# Changing a minibinder against TsaE

The target is the tRNA threonylcarbamoyladenosine biosynthesis protein TsaE from Verrucomicrobiota, possibly a single domain of it.

Target sequence: MISLGAEVGRLLGLGDVVSLEGPLGAGKTQFSKGLAVGLESHAEVSSPTFALVHEYDGGRVPVAHFDFYRLESADELLTTGYDDNVAEGVTIVEWGNKFPEVLPASALRFVFEVVDPSTRVVRLVS

Starting binder: SLSMAERFRRFLKRTGITEESVKAGKLFLTLPPLEDEDEELSEEDKLDIRFFAELVKLYKEYLKERERERERERQ

Structure prediction before any mutation:
Amino acid sequence: MISLGAEVGRLLGLGDVVSLEGPLGAGKTQFSKGLAVGLESHAEVSSPTFALVHEYDGGRVPVAHFDFYRLESADELLTTGYDDNVAEGVTIVEWGNKFPEVLPASALRFVFEVVDPSTRVVRLVS
Amino acid sequence: SLSMAERFRRFLKRTGITEESVKAGKLFLTLPPLEDEDEELSEEDKLDIRFFAELVKLYKEYLKERERERERERQ
Repeated sequence: MISLGAEVGRLLGLGDVVSLEGPLGAGKTQFSKGLAVGLESHAEVSSPTFALVHEYDGGRVPVAHFDFYRLESADELLTTGYDDNVAEGVTIVEWGNKFPEVLPASALRFVFEVVDPSTRVVRLVS
Repeated sequence: SLSMAERFRRFLKRTGITEESVKAGKLFLTLPPLEDEDEELSEEDKLDIRFFAELVKLYKEYLKERERERERERQ
């Protein structure tokens, strides 16, 4: 999963948004660690479920990592600096389909699944 | 030389992948567990990762071109 995230991360640049959806243990955190590798950041990557946002510096561009899971409305993003982060770097969004209106049309959307203990699936969805 | 949108379209035609099949989540990759195990990825898994990433690259460029086309049509 990290290797896949690294390959995808090499494709990313200013203004790119990546949406990640799926249950805990399906690969979102490992994929996010890979994205940071491909963006040449050495920050310690973890899910911001309770913190709402984590920022990763030191790479090719600033990286902001959001989790929409606990948000009740898209209006809550107004106070997080979400729009500025999207404009100024790469944005990783967990559960981004919760508020699809805040994702750009060019956002890359990945769904993660657990099929069995030895098998994970990553889907590129529109 | 072919445009990236044309390369993606030809790839989709050759493989049978359609915009509808992408929307239905039919573009996917199966991988072993995510934990740091001592086992290396197989050469087949490494190749599958590279093909999937190439699909992501082509699809990203397609979305950017479609976005630019829509902006021109609205103007």

All structures and outcomes here are computed predictions, not measurements.

## 1. L27V and F28H

Q: On the binder's strand, L27 touches target L124, and F28 lies against target V121 and R123. Is the L27V, F28H variant worth pursuing for binding?

A: Not for binding, which is predicted to be about unchanged, so the template, our best design so far, stays. V27 loses its packing on target L124 but keeps the backbone hydrogen bond, and H28 keeps both neighbors. Exact side chains may matter little here.

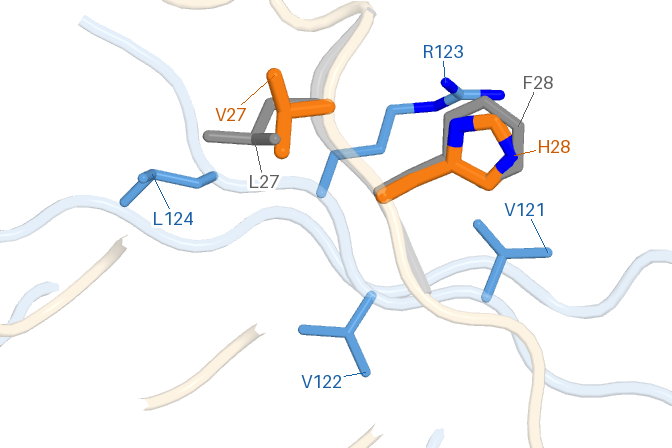
F28H and L27V beside target V121 to L124, with old side chains gray, new ones orange and target residues blue. Each close-up shows one of several predicted models, with close polar atoms joined by dashes; the discussion ignores those that don't recur across predictions.

## 2. A53R, K57Y and L63F

Q: Along the binder's third helix, A53 meets target E7, K57 meets target L11, and L63 meets target S106. A53R, K57Y and L63F: keep or toss?

A: Toss; predicted binding is far worse, with no reliable placement on the target. Three bulkier side chains may crowd the helix, though none can be singled out.

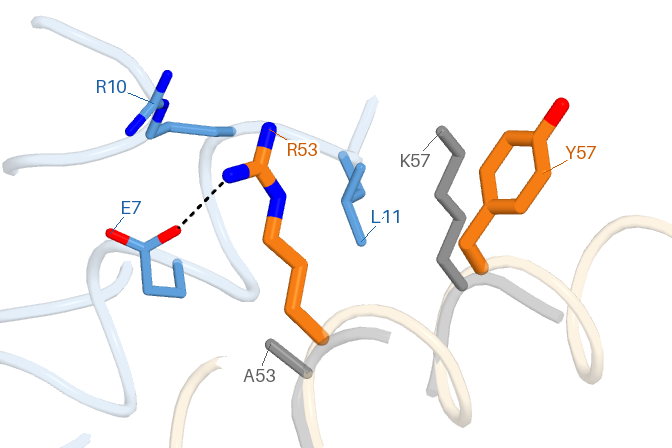
A53R and K57Y near target E7, R10 and L11.

## 3. P33V and F52K

Q: Binder loop residue P33 touches target S118, while helix residue F52 rests on target L4 and F110. Do P33V and F52K leave binding intact?

A: No, modelled binding is greatly impaired, and the complex is uncertain. The likelier cause is lysine, which would bring a charge into a hydrophobic patch.

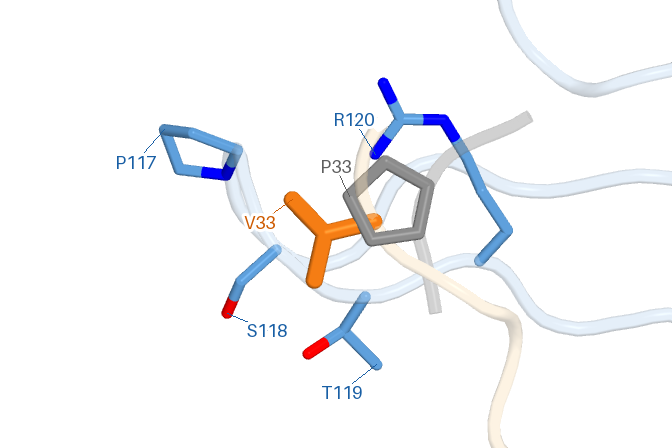
P33V, overlaid on the template's pose, near target P117 to R120.

## 4. L34Y, V56M and Y59L

Q: Binder loop residue L34 contacts target Q30; on the helix, V56 contacts target L11 and F110, and Y59 target L124. Does the L34Y, V56M, Y59L variant weaken or strengthen the association?

A: It is predicted to weaken it greatly, leaving no dependable pose. Methionine may overfill valine's space, or leucine may cover less than tyrosine did.

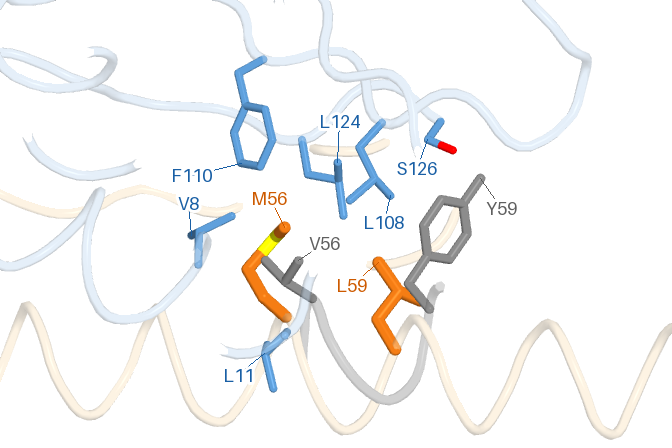
V56M and Y59L among target V8, L11, L108, F110, L124 and S126.

## 5. V22P, L29I and I49L

Q: In the binder, helical V22 grazes the target's C-terminus, strand residue L29 touches target L4 and pairs with V122, and helical I49 covers target S3, L4 and E7. How would binding shift with V22P, L29I and I49L?

A: It would likely weaken sharply; no convincing complex emerges. Proline could disrupt its helix, and the other changes move side-chain branches beside target L4.

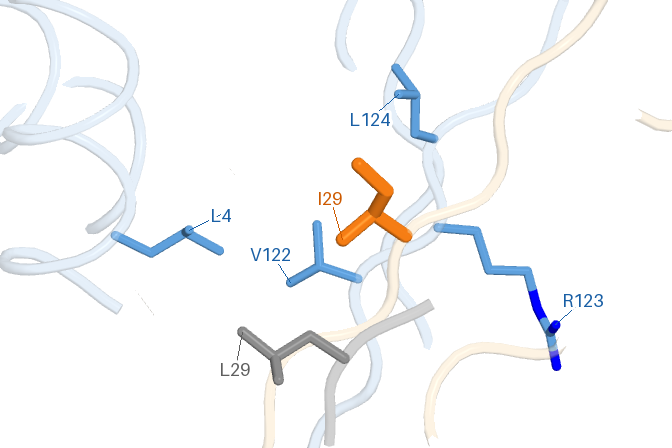
L29I, overlaid on the template's pose, near target L4 and V122 to L124.

## 6. L41Y and R66M

Q: Binder loop residue L41 only brushes target S3, and helical R66 has no lasting contact. Is L41Y with R66M worth pursuing?

A: Yes, it is predicted to bind better and becomes the template. Y41 lies against target M1 and S3 and hydrogen-bonds to the M1 backbone, although binder L31 loses touch with target L4. M66 makes no stable contact, so tyrosine's reach and hydroxyl are the likelier explanation.

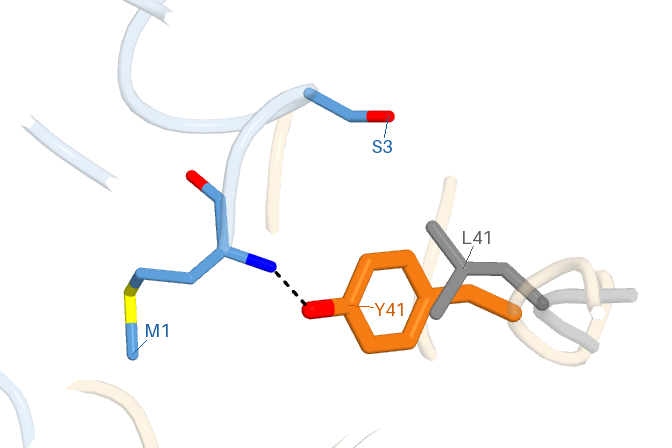
L41Y beside target M1 and S3.

## 7. E39D and K60R

Q: Binder loop residue E39 makes no steady contact; helical K60 forms a salt bridge with target D16 and touches L108. E39D and K60R: keep or toss?

A: Either, as computed binding hardly moves; the template stays. R60 preserves both interactions, suggesting that either positive residue serves, and D39 remains uninvolved. New contacts from binder V22 and E67 bring no clear benefit.

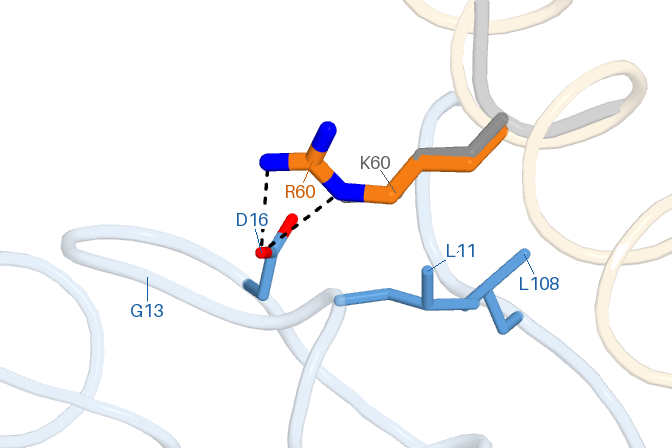
K60R near target L11, G13, D16 and L108.

## 8. K23H, L27A and Y41F

Q: Binder K23, on the second helix, skims target S126, L27 touches target L124, and Y41 hydrogen-bonds to target M1. Do K23H, L27A and Y41F leave binding intact?

A: No, predicted binding suffers despite some new contacts elsewhere. H23 stays peripheral, A27 keeps only its backbone bond, and F41 retains target S3 but loses M1. Since variant 1 tolerated lost packing at position 27, the missing hydroxyl is the stronger suspect.

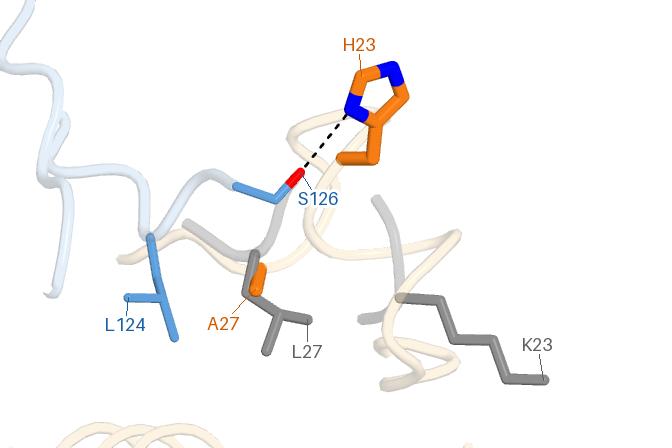
L27A and K23H beside target L124 and S126.

## 9. G25Y and F52L

Q: Binder loop residue G25 passes lightly along target R123 to S126, and F52 contacts target L4, F110 and L124. Do G25Y and F52L weaken or strengthen the association?

A: They weaken it greatly in the prediction, which finds no trustworthy pose. Leucine may underfill the hydrophobic patch, or the loop may need glycine's flexibility.

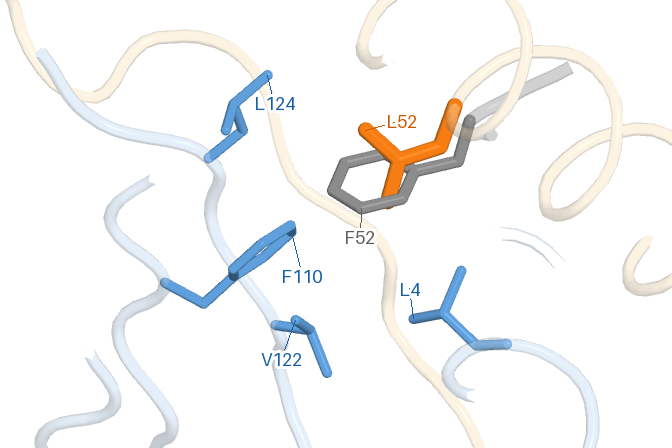
F52L among target L4, F110, V122 and L124.

## 10. L29I, P32V and Y41H

Q: On the binder's strand, L29 touches target L4 and pairs with V122, while P32 grazes target S118; loop residue Y41 holds target M1 and S3. How would binding shift with L29I, P32V and Y41H?

A: It would likely weaken. The binder shifts, I29 and V32 only skim the target's strand, and H41 loses steady contact. Binder G25 and Y59 reach target S126, but the backbone bonds from binder positions 27 and 29 vanish, suggesting that disturbed strand pairing contributes.

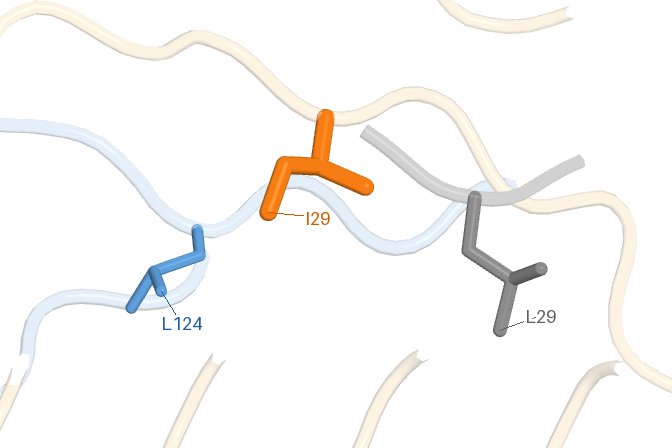
L29I near target L124, with the old binder overlaid on the new pose.

## 11. G25W, V56W and Y59L

Q: Binder G25 skirts the target's C-terminus, V56 sits against target L11, L108 and F110, and Y59 touches target L124. Is the G25W, V56W, Y59L variant worth pursuing?

A: No, it is expected to bind far worse, and its placement is unresolved. Tryptophan may be too large at either position, though Y59L, shared with variant 4, could also be responsible.

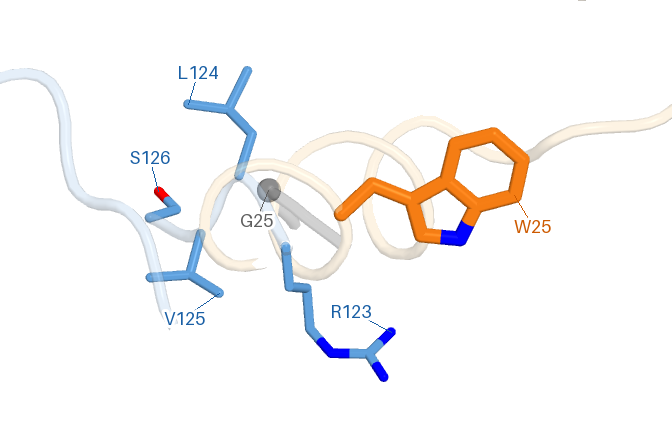
G25W, overlaid on the template's pose, beside target R123 to S126.

## 12. E39D, R50K and E67L

Q: Binder E39 in the loop and R50 on the helix lack steady contacts, and helical E67 just reaches target A105. E39D, R50K and E67L: keep or toss?

A: Keep; predicted binding improves, making this the template. L67 settles against target A105 and S106, K50 brushes target E7, and D39 stays uninvolved. Binder L31 regains target L4, while binder K64 loses its salt bridge to target D16. Leucine's nonpolar contact plausibly helps, though it is not tested alone.

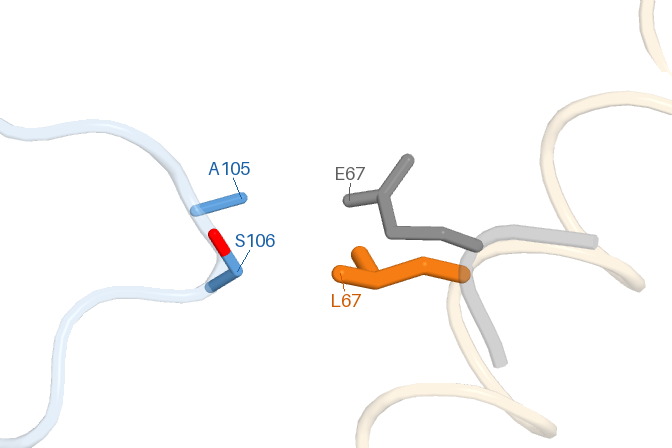
E67L beside target A105 and S106.

## 13. L29Y and K50T

Q: Binder L29 rests on target L4, and K50 lightly touches target E7. Do L29Y and K50T leave binding intact?

A: No, computed binding falls sharply. Y29 keeps its backbone bond to target V122 but loses L4, while T50 still grazes target E7. Binder T30 and L31 gain contacts and P33 loses one. The ring probably fits poorly where leucine sat.

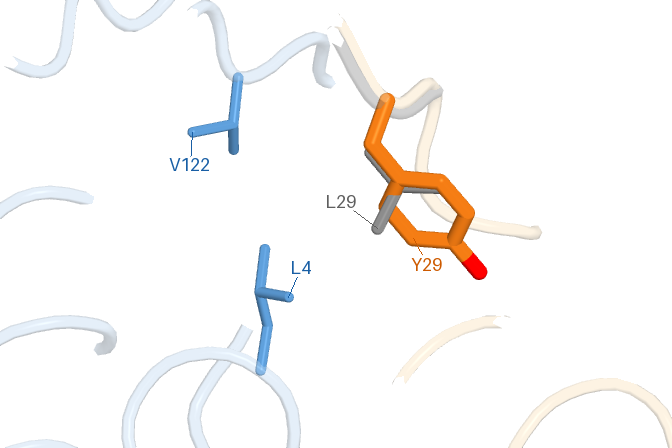
L29Y beside target L4 and V122.

## 14. K26W and L27Q

Q: Binder loop residue K26 brushes target L124, which L27 both packs against and pairs with. Do K26W and L27Q weaken or strengthen the association?

A: They are predicted to weaken it greatly, with no credible pose. Polar glutamine may suit this leucine neighbor poorly, or tryptophan may distort the approach to the strand.

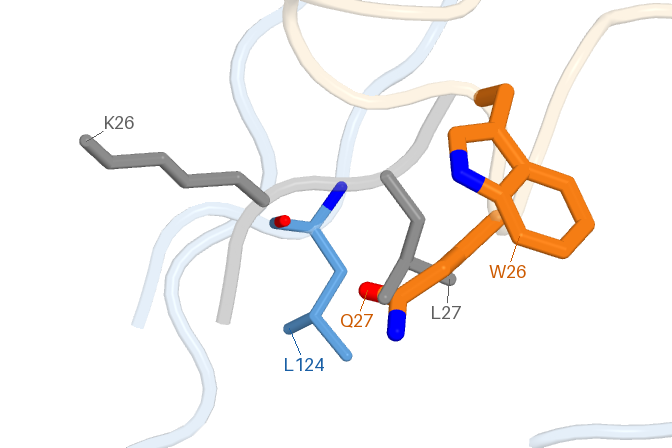
L27Q and K26W beside target L124.

## 15. F28V and P33V

Q: Binder F28 lies on target V121 and R123, and P33 on target S118 and R120. How would binding shift with F28V and P33V?

A: It would probably strengthen, and this becomes the template. V33 keeps both contacts and adds a backbone hydrogen bond to target S118, plausibly because valine has the amide hydrogen that proline lacks. V28 keeps target R123, binder T30 takes over V121, and binder E37 gains target I2 and Q30. This also points toward F52K as variant 3's problem.

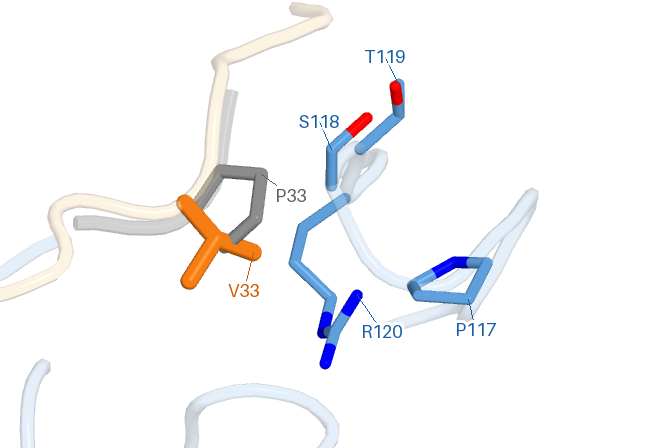
P33V beside target P117 to R120.

## 16. L31M and L63I

Q: Binder strand residue L31 touches target L4 and pairs with R120, and helical L63 touches target S106. Is L31M with L63I worth pursuing?

A: No, predicted binding is worse. Both retain their contacts, M31 adds target M1, and binder V33 adds target T119. Binder E37 loses its hydrogen bond to target Q30, but the contacts do not clearly explain the decline.

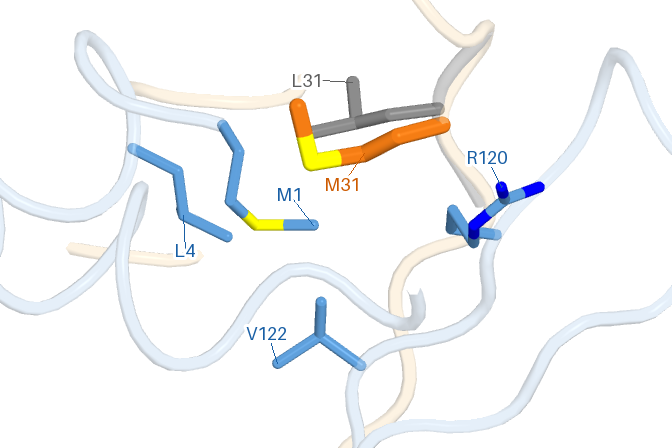
L31M among target M1, L4, R120 and V122.

## What this target wants

The best design is variant 15, carrying F28V, P33V, E39D, L41Y, R50K, R66M and E67L. It has a confidently modelled interface and far better predicted binding than the start.

Final binder: SLSMAERFRRFLKRTGITEESVKAGKLVLTLPVLEDEDDEYSEEDKLDIKFFAELVKLYKEYLKEMLRERERERQ

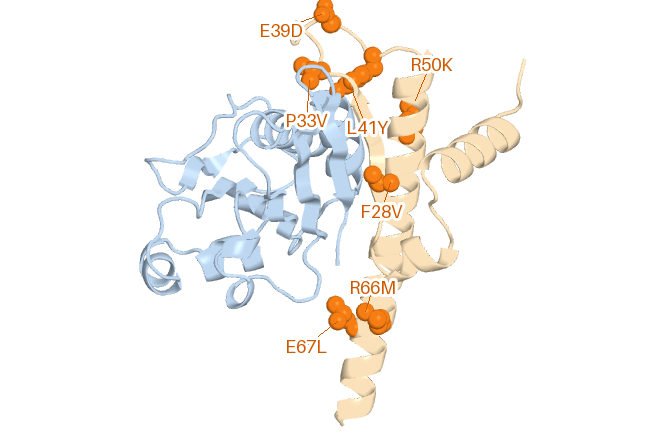
The final complex, with the target pale blue, the binder pale orange and changed side chains as orange spheres.

The predictions favor a binder strand whose positions 27, 29, 31 and 33 pair with the backbone of target L124, V122, R120 and S118. Leucines at 29 and 31 cover target L4, and valine suits 33, while 28 accepts varied side chains.

On the helix, they favor hydrophobic I49, F52 and V56 against target L4, L11 and F110, small A53 beside target E7, and Y59 over target L108 and L124. Binder position 60 suits lysine or arginine opposite target D16. At the edges, binder Y41 offers a hydroxyl to the target's M1 backbone, E37 meets target Q30 and K33, and L67 covers target A105 and S106.

Because changes came in groups, the cautions are inferences: avoid charge or reduced size at binder position 52, bulk at 25, 53 or 56, replacing L29, and losing the hydroxyl at 41.